Q: The target is a site-specific DNA-methyltransferase (adenine-specific), with this sequence: MRYPGGKGGAGVYQTIINNIPPHDTYIETHLGGGNILERKRPAARSIGIDIDREVIQAWQQLDVDGLELHCGDSVAWLEGHAFTGREFVYVDPPYVMDSRRGGKLYRHEYDDADHVRLLDVLAGLPCAVMVSGYDSPIYASSPLATWRTIEFNAMTRGGIAIERLWMNYPEPDALHDLRYLGSNFRERERIKRKKARWQAKLAKLDPLERAAIMECLRELEAAE

The starting minibinder is: RPRNMRPEEYDPNDDEDYEILLDQYLNFVHAIEHGEKFDEFTREEMIEKARELFRILARRRPR

Computed backbone of the complex, before any changes:
């Protein structure tokens, strides 16, 4: 599925995934092309929400195991959901638009009031929430203004943009998905090669020797 | 509020700009080589972006 402004760009989904803490239920509130859902290690339960019926129909045809799909308003869905606190909510809403320009880049654009309504609901959620977007006065005046942020570069048709993540949780000391570790392309490749070398070494060991080494690693983890 | 900056607006002789351009370039080359698709770009557009980035990176003076 292809939609303008998706988070499938080079280095973008890796950066997002590297900030996702462990969770039992994954919720993507503006599913679209679902680039994070598609690339992230699956949670036990995944929920995709989009107001665009065509988006939901396309995902239904893929018949993804463990994925529940909802066609409708994401704010209404969030308000009605019984949260456990073990969810991770990823929110990639439509761009904050200059209303004087009036462009129709996407079928279901948000106005300022839609953004305010969304941000108010997100601020009340009892779980880890990540919002992606660009700096704007709406966000700066919202409850998210006190959330932790990071910025990163992303290539778009119009050039290199600075994207921002807002997160209501501290920098995680554990990640849900470790496949993309690294702060840039070269670091991700370095770590990937290191993991591959270790995997090859361990695969050659007698199974009892490998089990002993795994026990050593568990002891190191417990000591932390 | 900063707008998107075109790659040619970066200075490849500035170390910070160079690292930004290089990281974008390497990500695009890797994606092309592995057949990865991006929502925003066709494969042909990805190749053109990689060429654009390479041309700008090539303007860096030798160390």
């Amino acid at each position: 599925m292809r939609y303008p402004g998706g988070k499938g760009g080079a280095g973008v989904y890796q950066t997002i995934i590297n900030n996702i803490p462990p969770h039992d239920t994954y919720i993507e509130t503006h599913l679209g092309g679902g680039n994070i859902l598609e690339r992230k290690r699956p949670a036990a339960r995944s929920i995709g929400i989009d107001i665009d019926r065509e988006v939901i129909q396309a995902w239904q045809q893929l018949d993804v195991d463990g994925l529940e799909l909802h066609c409708g308003d994401s704010v209404a869905w969030l308000e009605g959901h019984a949260f456990t606190g073990r969810e991770f909510v990823y929110v990639d809403p439509p761009y904050v638009m200059d209303s004087r320009r009036g462009g129709k880049l996407y079928r279901h654009e948000y106005d300022d009031a839609d953004h305010v309504r969304l941000l108010d609901v997100l601020a009340g959620l009892p779980c880890a929430v990540m919002v992606s977007g660009y700096d704007s006065p709406i966000y700066a005046s919202s409850p998210l203004a006190t959330w932790r942020t990071i910025e990163f570069n992303a290539m778009t048709r119009g050039g290199i943009a600075i994207e921002r993540l807002w997160m209501n949780y501290p920098e995680p000391d554990a990640l849900h998905d470790l496949r993309y570790l690294g702060s840039n392309f070269r670091e991700r490749e370095r770590i990937k090669r290191k993991k591959a070398r270790w995997q090859a070494k361990l695969a050659k060991l007698d199974p009892l020797e490998r089990a002993a080494i795994m026990e050593c690693l568990r002891e190191l983890e417990a000591a932390e | 509020r900063p707008r998107n900056m075109r790659p040619e607006e970066y200075d490849p002789n500035d170390d910070e700009d160079y690292e930004i351009l290089l990281d974008q370039y390497l990500n695009f080359v890797h994606a092309i080589e592995h057949g990865e698709k991006f929502d925003e770009f066709t494969r042909e557009e990805m190749i053109e972006k990689a060429r654009e980035l390479f041309r700008i990176l090539a303007r860096r003076r030798p160390r």

A: All structures and binding outcomes here come from computation, and none has been measured.

Q: In the first round, is the target predicted to be bound less tightly after Y10N/L26F?

A: Yes, far less tightly, so the parent sequence stays. The binder's loop residue Tyr10 rests against target Ile160, whereas the smaller, polar Asn10 finds no steady partner. Phe26, in the first helix, meets target Phe185 and Arg186 just as Leu26 does. The binder shifts, and its Asn4 loses target Thr156, Gly158 and Gly159. A loosened N-terminal loop may be responsible, though the swaps come together.

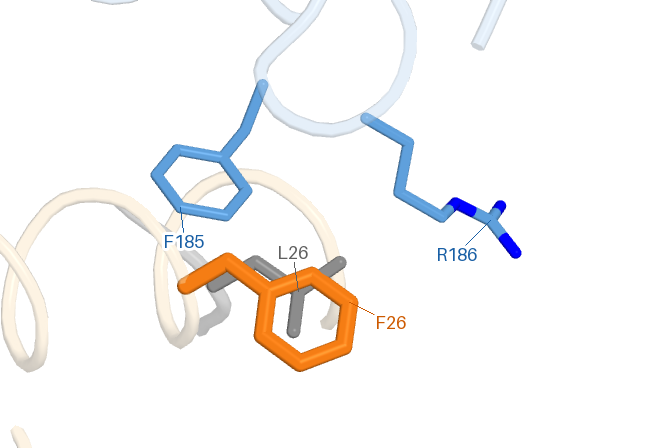
L26F beside target Phe185 and Arg186, with the old side chain gray, the new one orange and target residues blue. The close-ups each come from a single predicted structure, whose polar contacts are dashed; only those that persist from model to model count as bonds in the text.

Q: Comment on whether N27K/D39N favours or disfavours binding.

A: It strongly disfavours predicted binding and is dropped. In the binder's first helix, Asn27 hydrogen-bonds to target Arg188. Lys27 bonds to the backbone of target Ala10 instead, and its positive charge is plausibly a poor match for a nearby arginine. In the binder's central loop, Asn39 only grazes target Gly8, giving up Asp39's hydrogen bonds to target Arg2 and Asn35. Either change could matter.

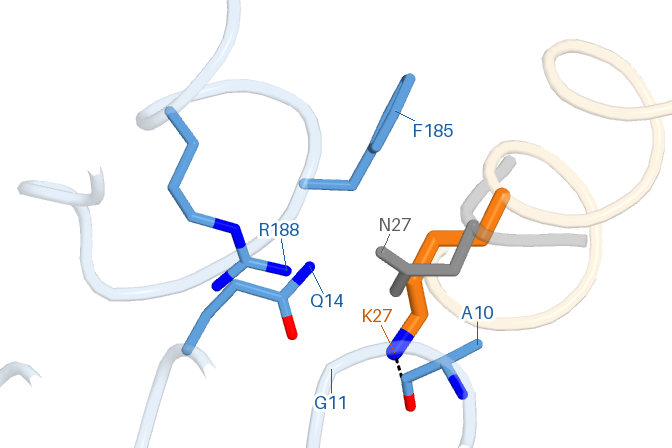
N27K with target Ala10, Phe185 and Arg188.

Q: What's R1W/L53Q likely to do to binding?

A: Likely diminish it, so the parent sequence stands. At the binder's N-terminus, Trp1 lies against target Asp135, Ser136 and Pro137, a patch Arg1 hardly reaches. In the second helix, Gln53 keeps Leu53's contact with target Met155, but binder Lys49 loses that methionine and binder Phe28 loses target Ala10. The extra contact at the tip apparently fails to offset these losses.

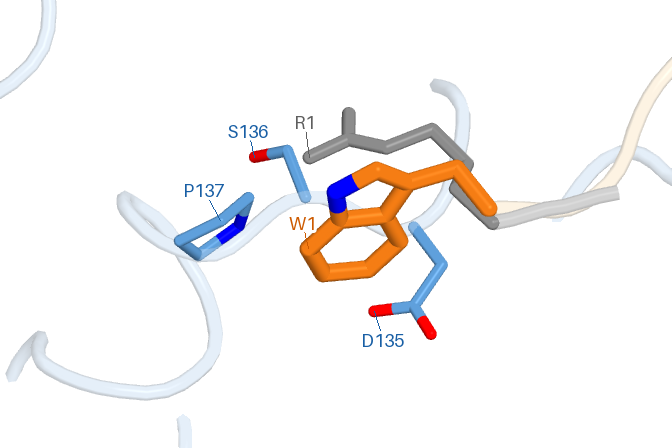
R1W against target Asp135, Ser136 and Pro137.

Q: Is the target expected to be bound less tightly after Y10F/E45R?

A: Yes, less tightly, and neither swap is kept. Binder Phe10 preserves the contact with target Ile160. In the second helix, Glu45's salt bridge to target Arg157 gives way to two positive charges close together, with Arg45 leaning on target Tyr3. The binder moves, and its Lys37 and Phe38 lose their target contacts. Repulsion is a reasonable suspect, although it is not isolated.

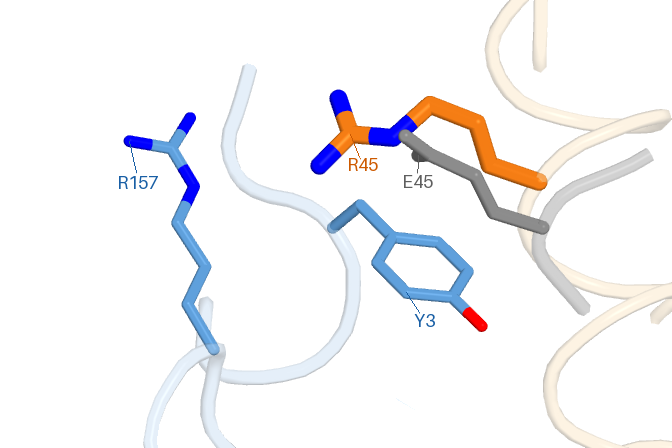
E45R near target Tyr3 and Arg157.

Q: Does D39P favour or disfavour binding?

A: It does neither in the predictions, so the parent sequence is unchanged. Binder Asp39 touches target Gly6 and hydrogen-bonds to target Arg2 and Asn35, while Pro39 simply sits against target Gly8. Those hydrogen bonds seem dispensable, perhaps because proline compensates by stiffening the loop.

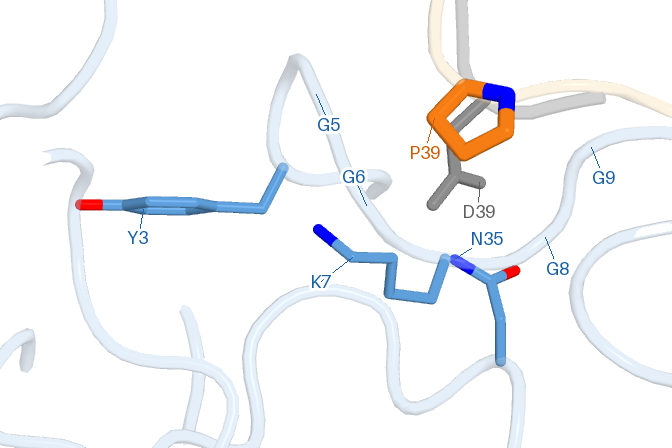
D39P among target Gly5, Gly6, Gly8 and Asn35.

Q: What's P7L likely to do to binding?

A: Likely enhance it, and this becomes the parent sequence. Pro7, in the binder's N-terminal loop, only brushes target Met155, while Leu7 packs against both Met155 and Ile160. The longer nonpolar side chain probably covers this hydrophobic pair better. Binder Lys49 also gains a hydrogen bond to the backbone of target Arg157, though binder Asn4 and Ile20 shed some contacts.

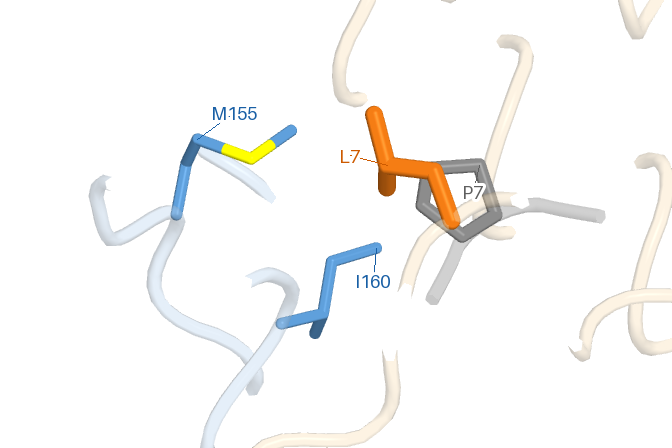
P7L beside target Met155 and Ile160.

Q: Is the target predicted to be bound less tightly after F41Y?

A: Yes, less tightly, so Phe41 stays. From the binder's central loop, its ring lies across target Met155, Thr156 and Arg157. Tyr41 trades that packing for a hydrogen bond to the Thr156 backbone. The added hydroxyl may pull the ring away from a more useful position.

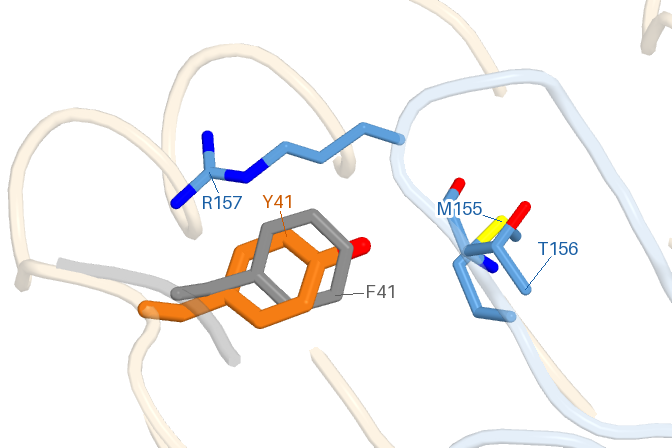
F41Y with target Met155, Thr156 and Arg157.

Q: Comment on whether F38D/D39P favours or disfavours binding.

A: It favours predicted binding, and both swaps join Leu7 in the parent sequence. In this background binder Phe38 scarcely meets target Ala10, and Asp38 is similarly loose near target Gly9 and Ala10. Pro39 gives up Asp39's bond to target Asn35 but nestles against target Gly5 and Gly8, with a backbone-to-backbone hydrogen bond to Gly5. Binder Gln24 also gains a bond to the backbone of target Met155. Since D39P alone is neutral on the earlier parent, Asp38 or Leu7 may help the proline settle against these glycines.

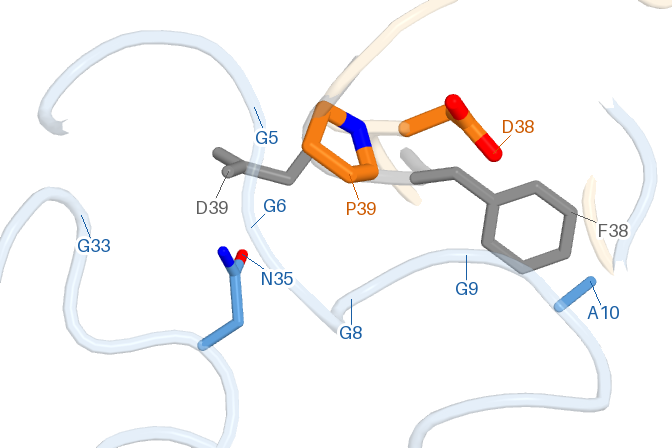
F38D/D39P along target Gly5, Gly8, Gly9, Ala10 and Asn35.

Q: What's P39E likely to do to binding?

A: Likely diminish it, so the proline remains. Binder Glu39 touches target Gly6 and hydrogen-bonds to target Asn35, but loses the Gly5 backbone bond and the packing on Gly5 and Gly8. With Asp38 next door, a compact, rigid residue seems to suit this glycine-rich loop better than a second, flexible acid.

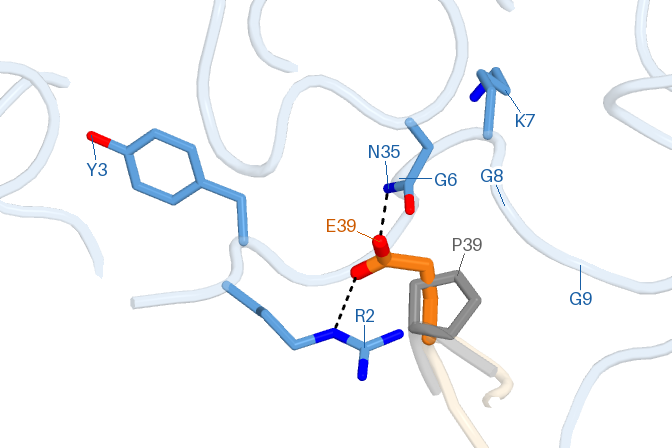
P39E near target Gly6, Gly8 and Asn35.

Q: Is the target expected to be bound less tightly after N27F/A31W?

A: Yes, far less tightly, and the pair is discarded. Both sit in the binder's first helix. Phe27 adds contacts with target Gly11 and Gln14 but cannot make Asn27's hydrogen bond to target Arg188. Trp31 presses on target Gly9 and Ala10, where Ala31 makes only slight contact. Binder Gln24 loses its bond to target Met155, and binder Glu36 its bond to target Tyr13, suggesting that the added bulk disturbs the helix's seating.

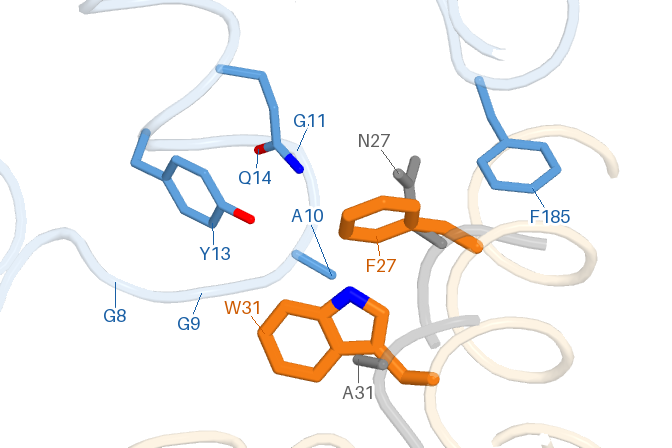
N27F/A31W facing target Gly9, Ala10, Gly11, Gln14 and Phe185.

Q: Does R1M/N27S favour or disfavour binding?

A: It disfavours predicted binding, leaving the parent sequence in place. Binder Arg1 skims target Ile162, whereas Met1 moves to target Tyr95 and Met97 and bonds to the Val96 backbone. Ser27 keeps target Ala10 but reaches neither Phe185 nor Arg188. The same Gln24 and Glu36 hydrogen bonds vanish as in the previous round. Every replacement of Asn27 so far loses Arg188, which hints that this bond matters, although each comes with a second swap.

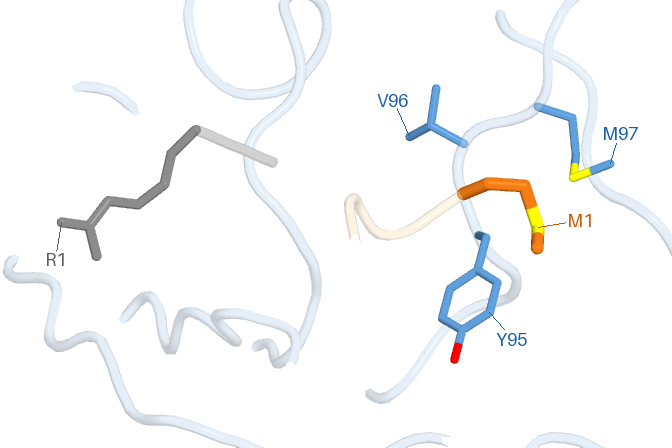
R1M near target Tyr95, Val96 and Met97, with the old binder laid onto the new pose.

Q: What's E40D likely to do to binding?

A: Likely nothing, so Glu40 stays. This residue in the binder's central loop makes a salt bridge and hydrogen bonds with target Arg157. The shorter Asp40 loses the salt bridge, keeps its own backbone bond to Arg157 and gains a bond to the backbone of target Gly5. The exchange appears roughly even.

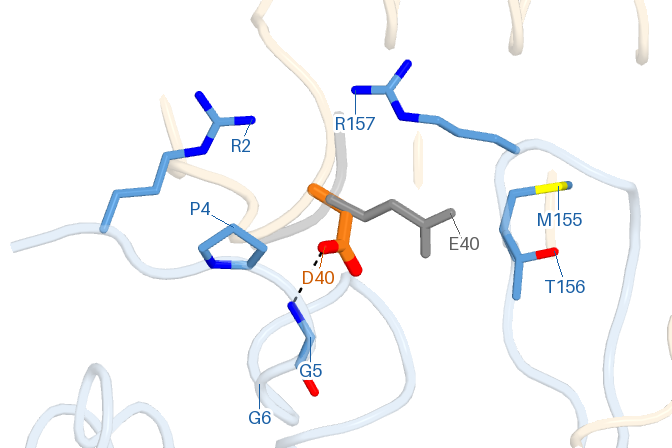
E40D with target Gly5 and Arg157.

Q: Is the target predicted to be bound less tightly after L26F/H30E?

A: No, about equally tightly, and the parent sequence is retained. On the binder's first helix, Phe26 keeps target Phe185 but loses Arg186, and Asn27 slips off Phe185. Glu30 touches Phe185 as His30 does, adding a salt bridge to target Lys192 while approaching the like-charged target Glu189. These effects may cancel. Phe26 looks tolerable here, which casts more suspicion on Y10N in the first round.

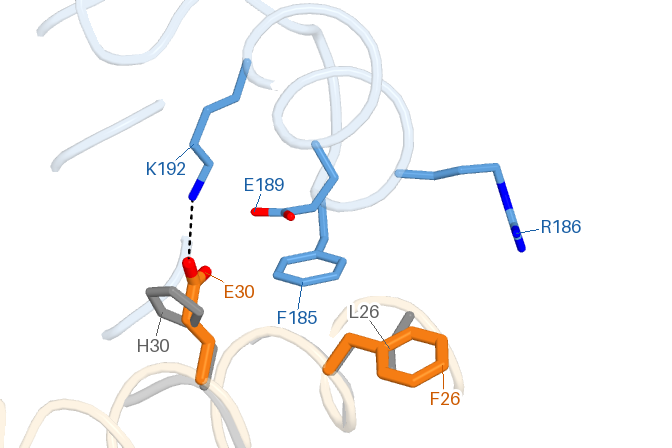
L26F/H30E beside target Phe185, Arg186, Glu189 and Lys192.

Q: Comment on whether F28L favours or disfavours binding.

A: It is predicted to do neither and is not carried forward. Phe28, in the binder's first helix, rests on target Met155, while Leu28 only grazes target Ala10. The lost contact may cost little because binder Leu7 and Phe41 also cover that methionine in the parent sequence.

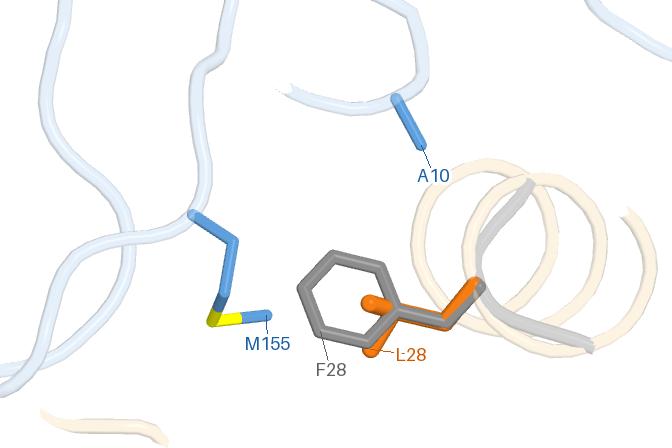
F28L with target Ala10 and Met155.

Q: What's N4Q/L53A likely to do to binding?

A: Likely enhance it, and both swaps enter the parent sequence. In the binder's N-terminal loop, Gln4 keeps Asn4's hydrogen bond to target Thr156 and contact with Gly158, and also reaches Ala161. In the second helix, Ala53 gives up Leu53's contact with target Met155. Binder Lys49 and Gln24 stop packing on Met155 too, with Gln24 now lying against target Asn153 and Ala154. Longer reach at position 4 or less crowding at 53 could explain the gain, but the two cannot be separated.

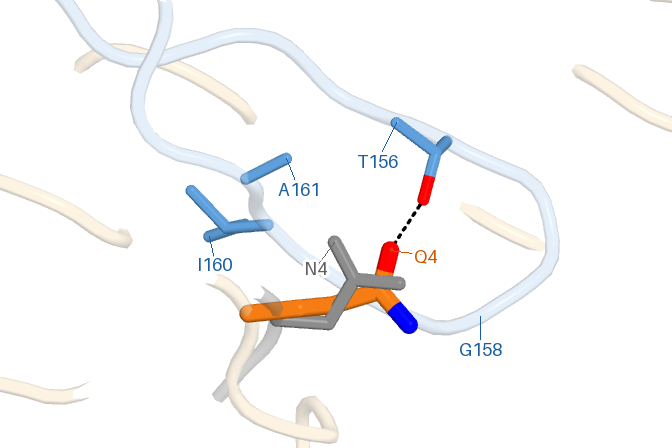
N4Q beside target Thr156, Gly158 and Ala161.

Q: Is the target expected to be bound less tightly after F28M?

A: No, about equally tightly, so Phe28 remains. Binder Met28 takes over the ring's contact with target Met155. Binder Gln24 and Lys49 regain that methionine, while Arg1 leaves target Ile162. Together with F28L, this suggests that position 28 accepts various nonpolar side chains.

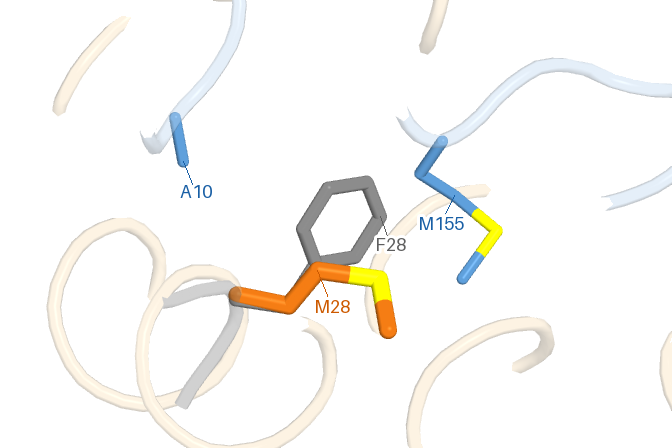
F28M near target Ala10 and Met155.

Q: Does D38Y favour or disfavour binding?

A: It disfavours predicted binding, so Asp38 is kept. Binder Tyr38 packs against target Gly9 and Ala10, which Asp38 hardly meets, and hydrogen-bonds to the Ala10 backbone. The added contacts do not explain the decline, though the earlier removal of Phe38 also fits a preference against an aromatic ring here.

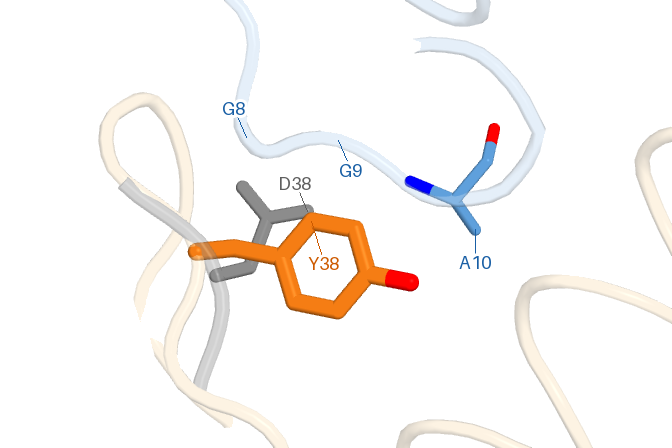
D38Y against target Gly8, Gly9 and Ala10.

Q: Which design is best overall, and what does this target want from a binder?

A: The best carries N4Q/P7L/F38D/D39P/L53A, with a confidently modelled interface and far better predicted binding than the start. Its sequence is: RPRQMRLEEYDPNDDEDYEILLDQYLNFVHAIEHGEKDPEFTREEMIEKAREAFRILARRRPR

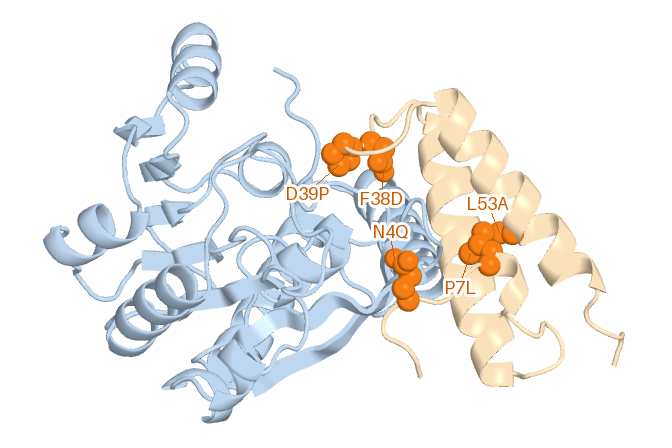
The whole final complex, with the target pale blue, the binder pale orange and the side chains that differ from the start as orange spheres.

The predictions favour nonpolar cover for target Met155 and Ile160, supplied by binder Leu7, Tyr10 and Phe41. Leucine over proline at 7 and phenylalanine over tyrosine at 41 each have support from a single swap. Binder Gln4 and Gln24 add hydrogen bonds along the same stretch of the target, and Gln4 is favoured together with a small Ala53.

They also favour keeping binder Asn27 beside target Arg188 and an acidic Glu45 opposite target Arg157, though that evidence comes from paired swaps. Against the target's glycine-rich loop, the preferred pair is Asp38 and Pro39. Positions 26, 28, 30 and 40 appear more forgiving.

The changes to avoid, by these predictions, are glutamate at 39, tyrosine at 38 or 41 and, less certainly, asparagine at 10, positive charge at 27 or 45, and large rings at both 27 and 31. Extra contacts alone are a poor guide, since several designs gain them and are still predicted to bind less well.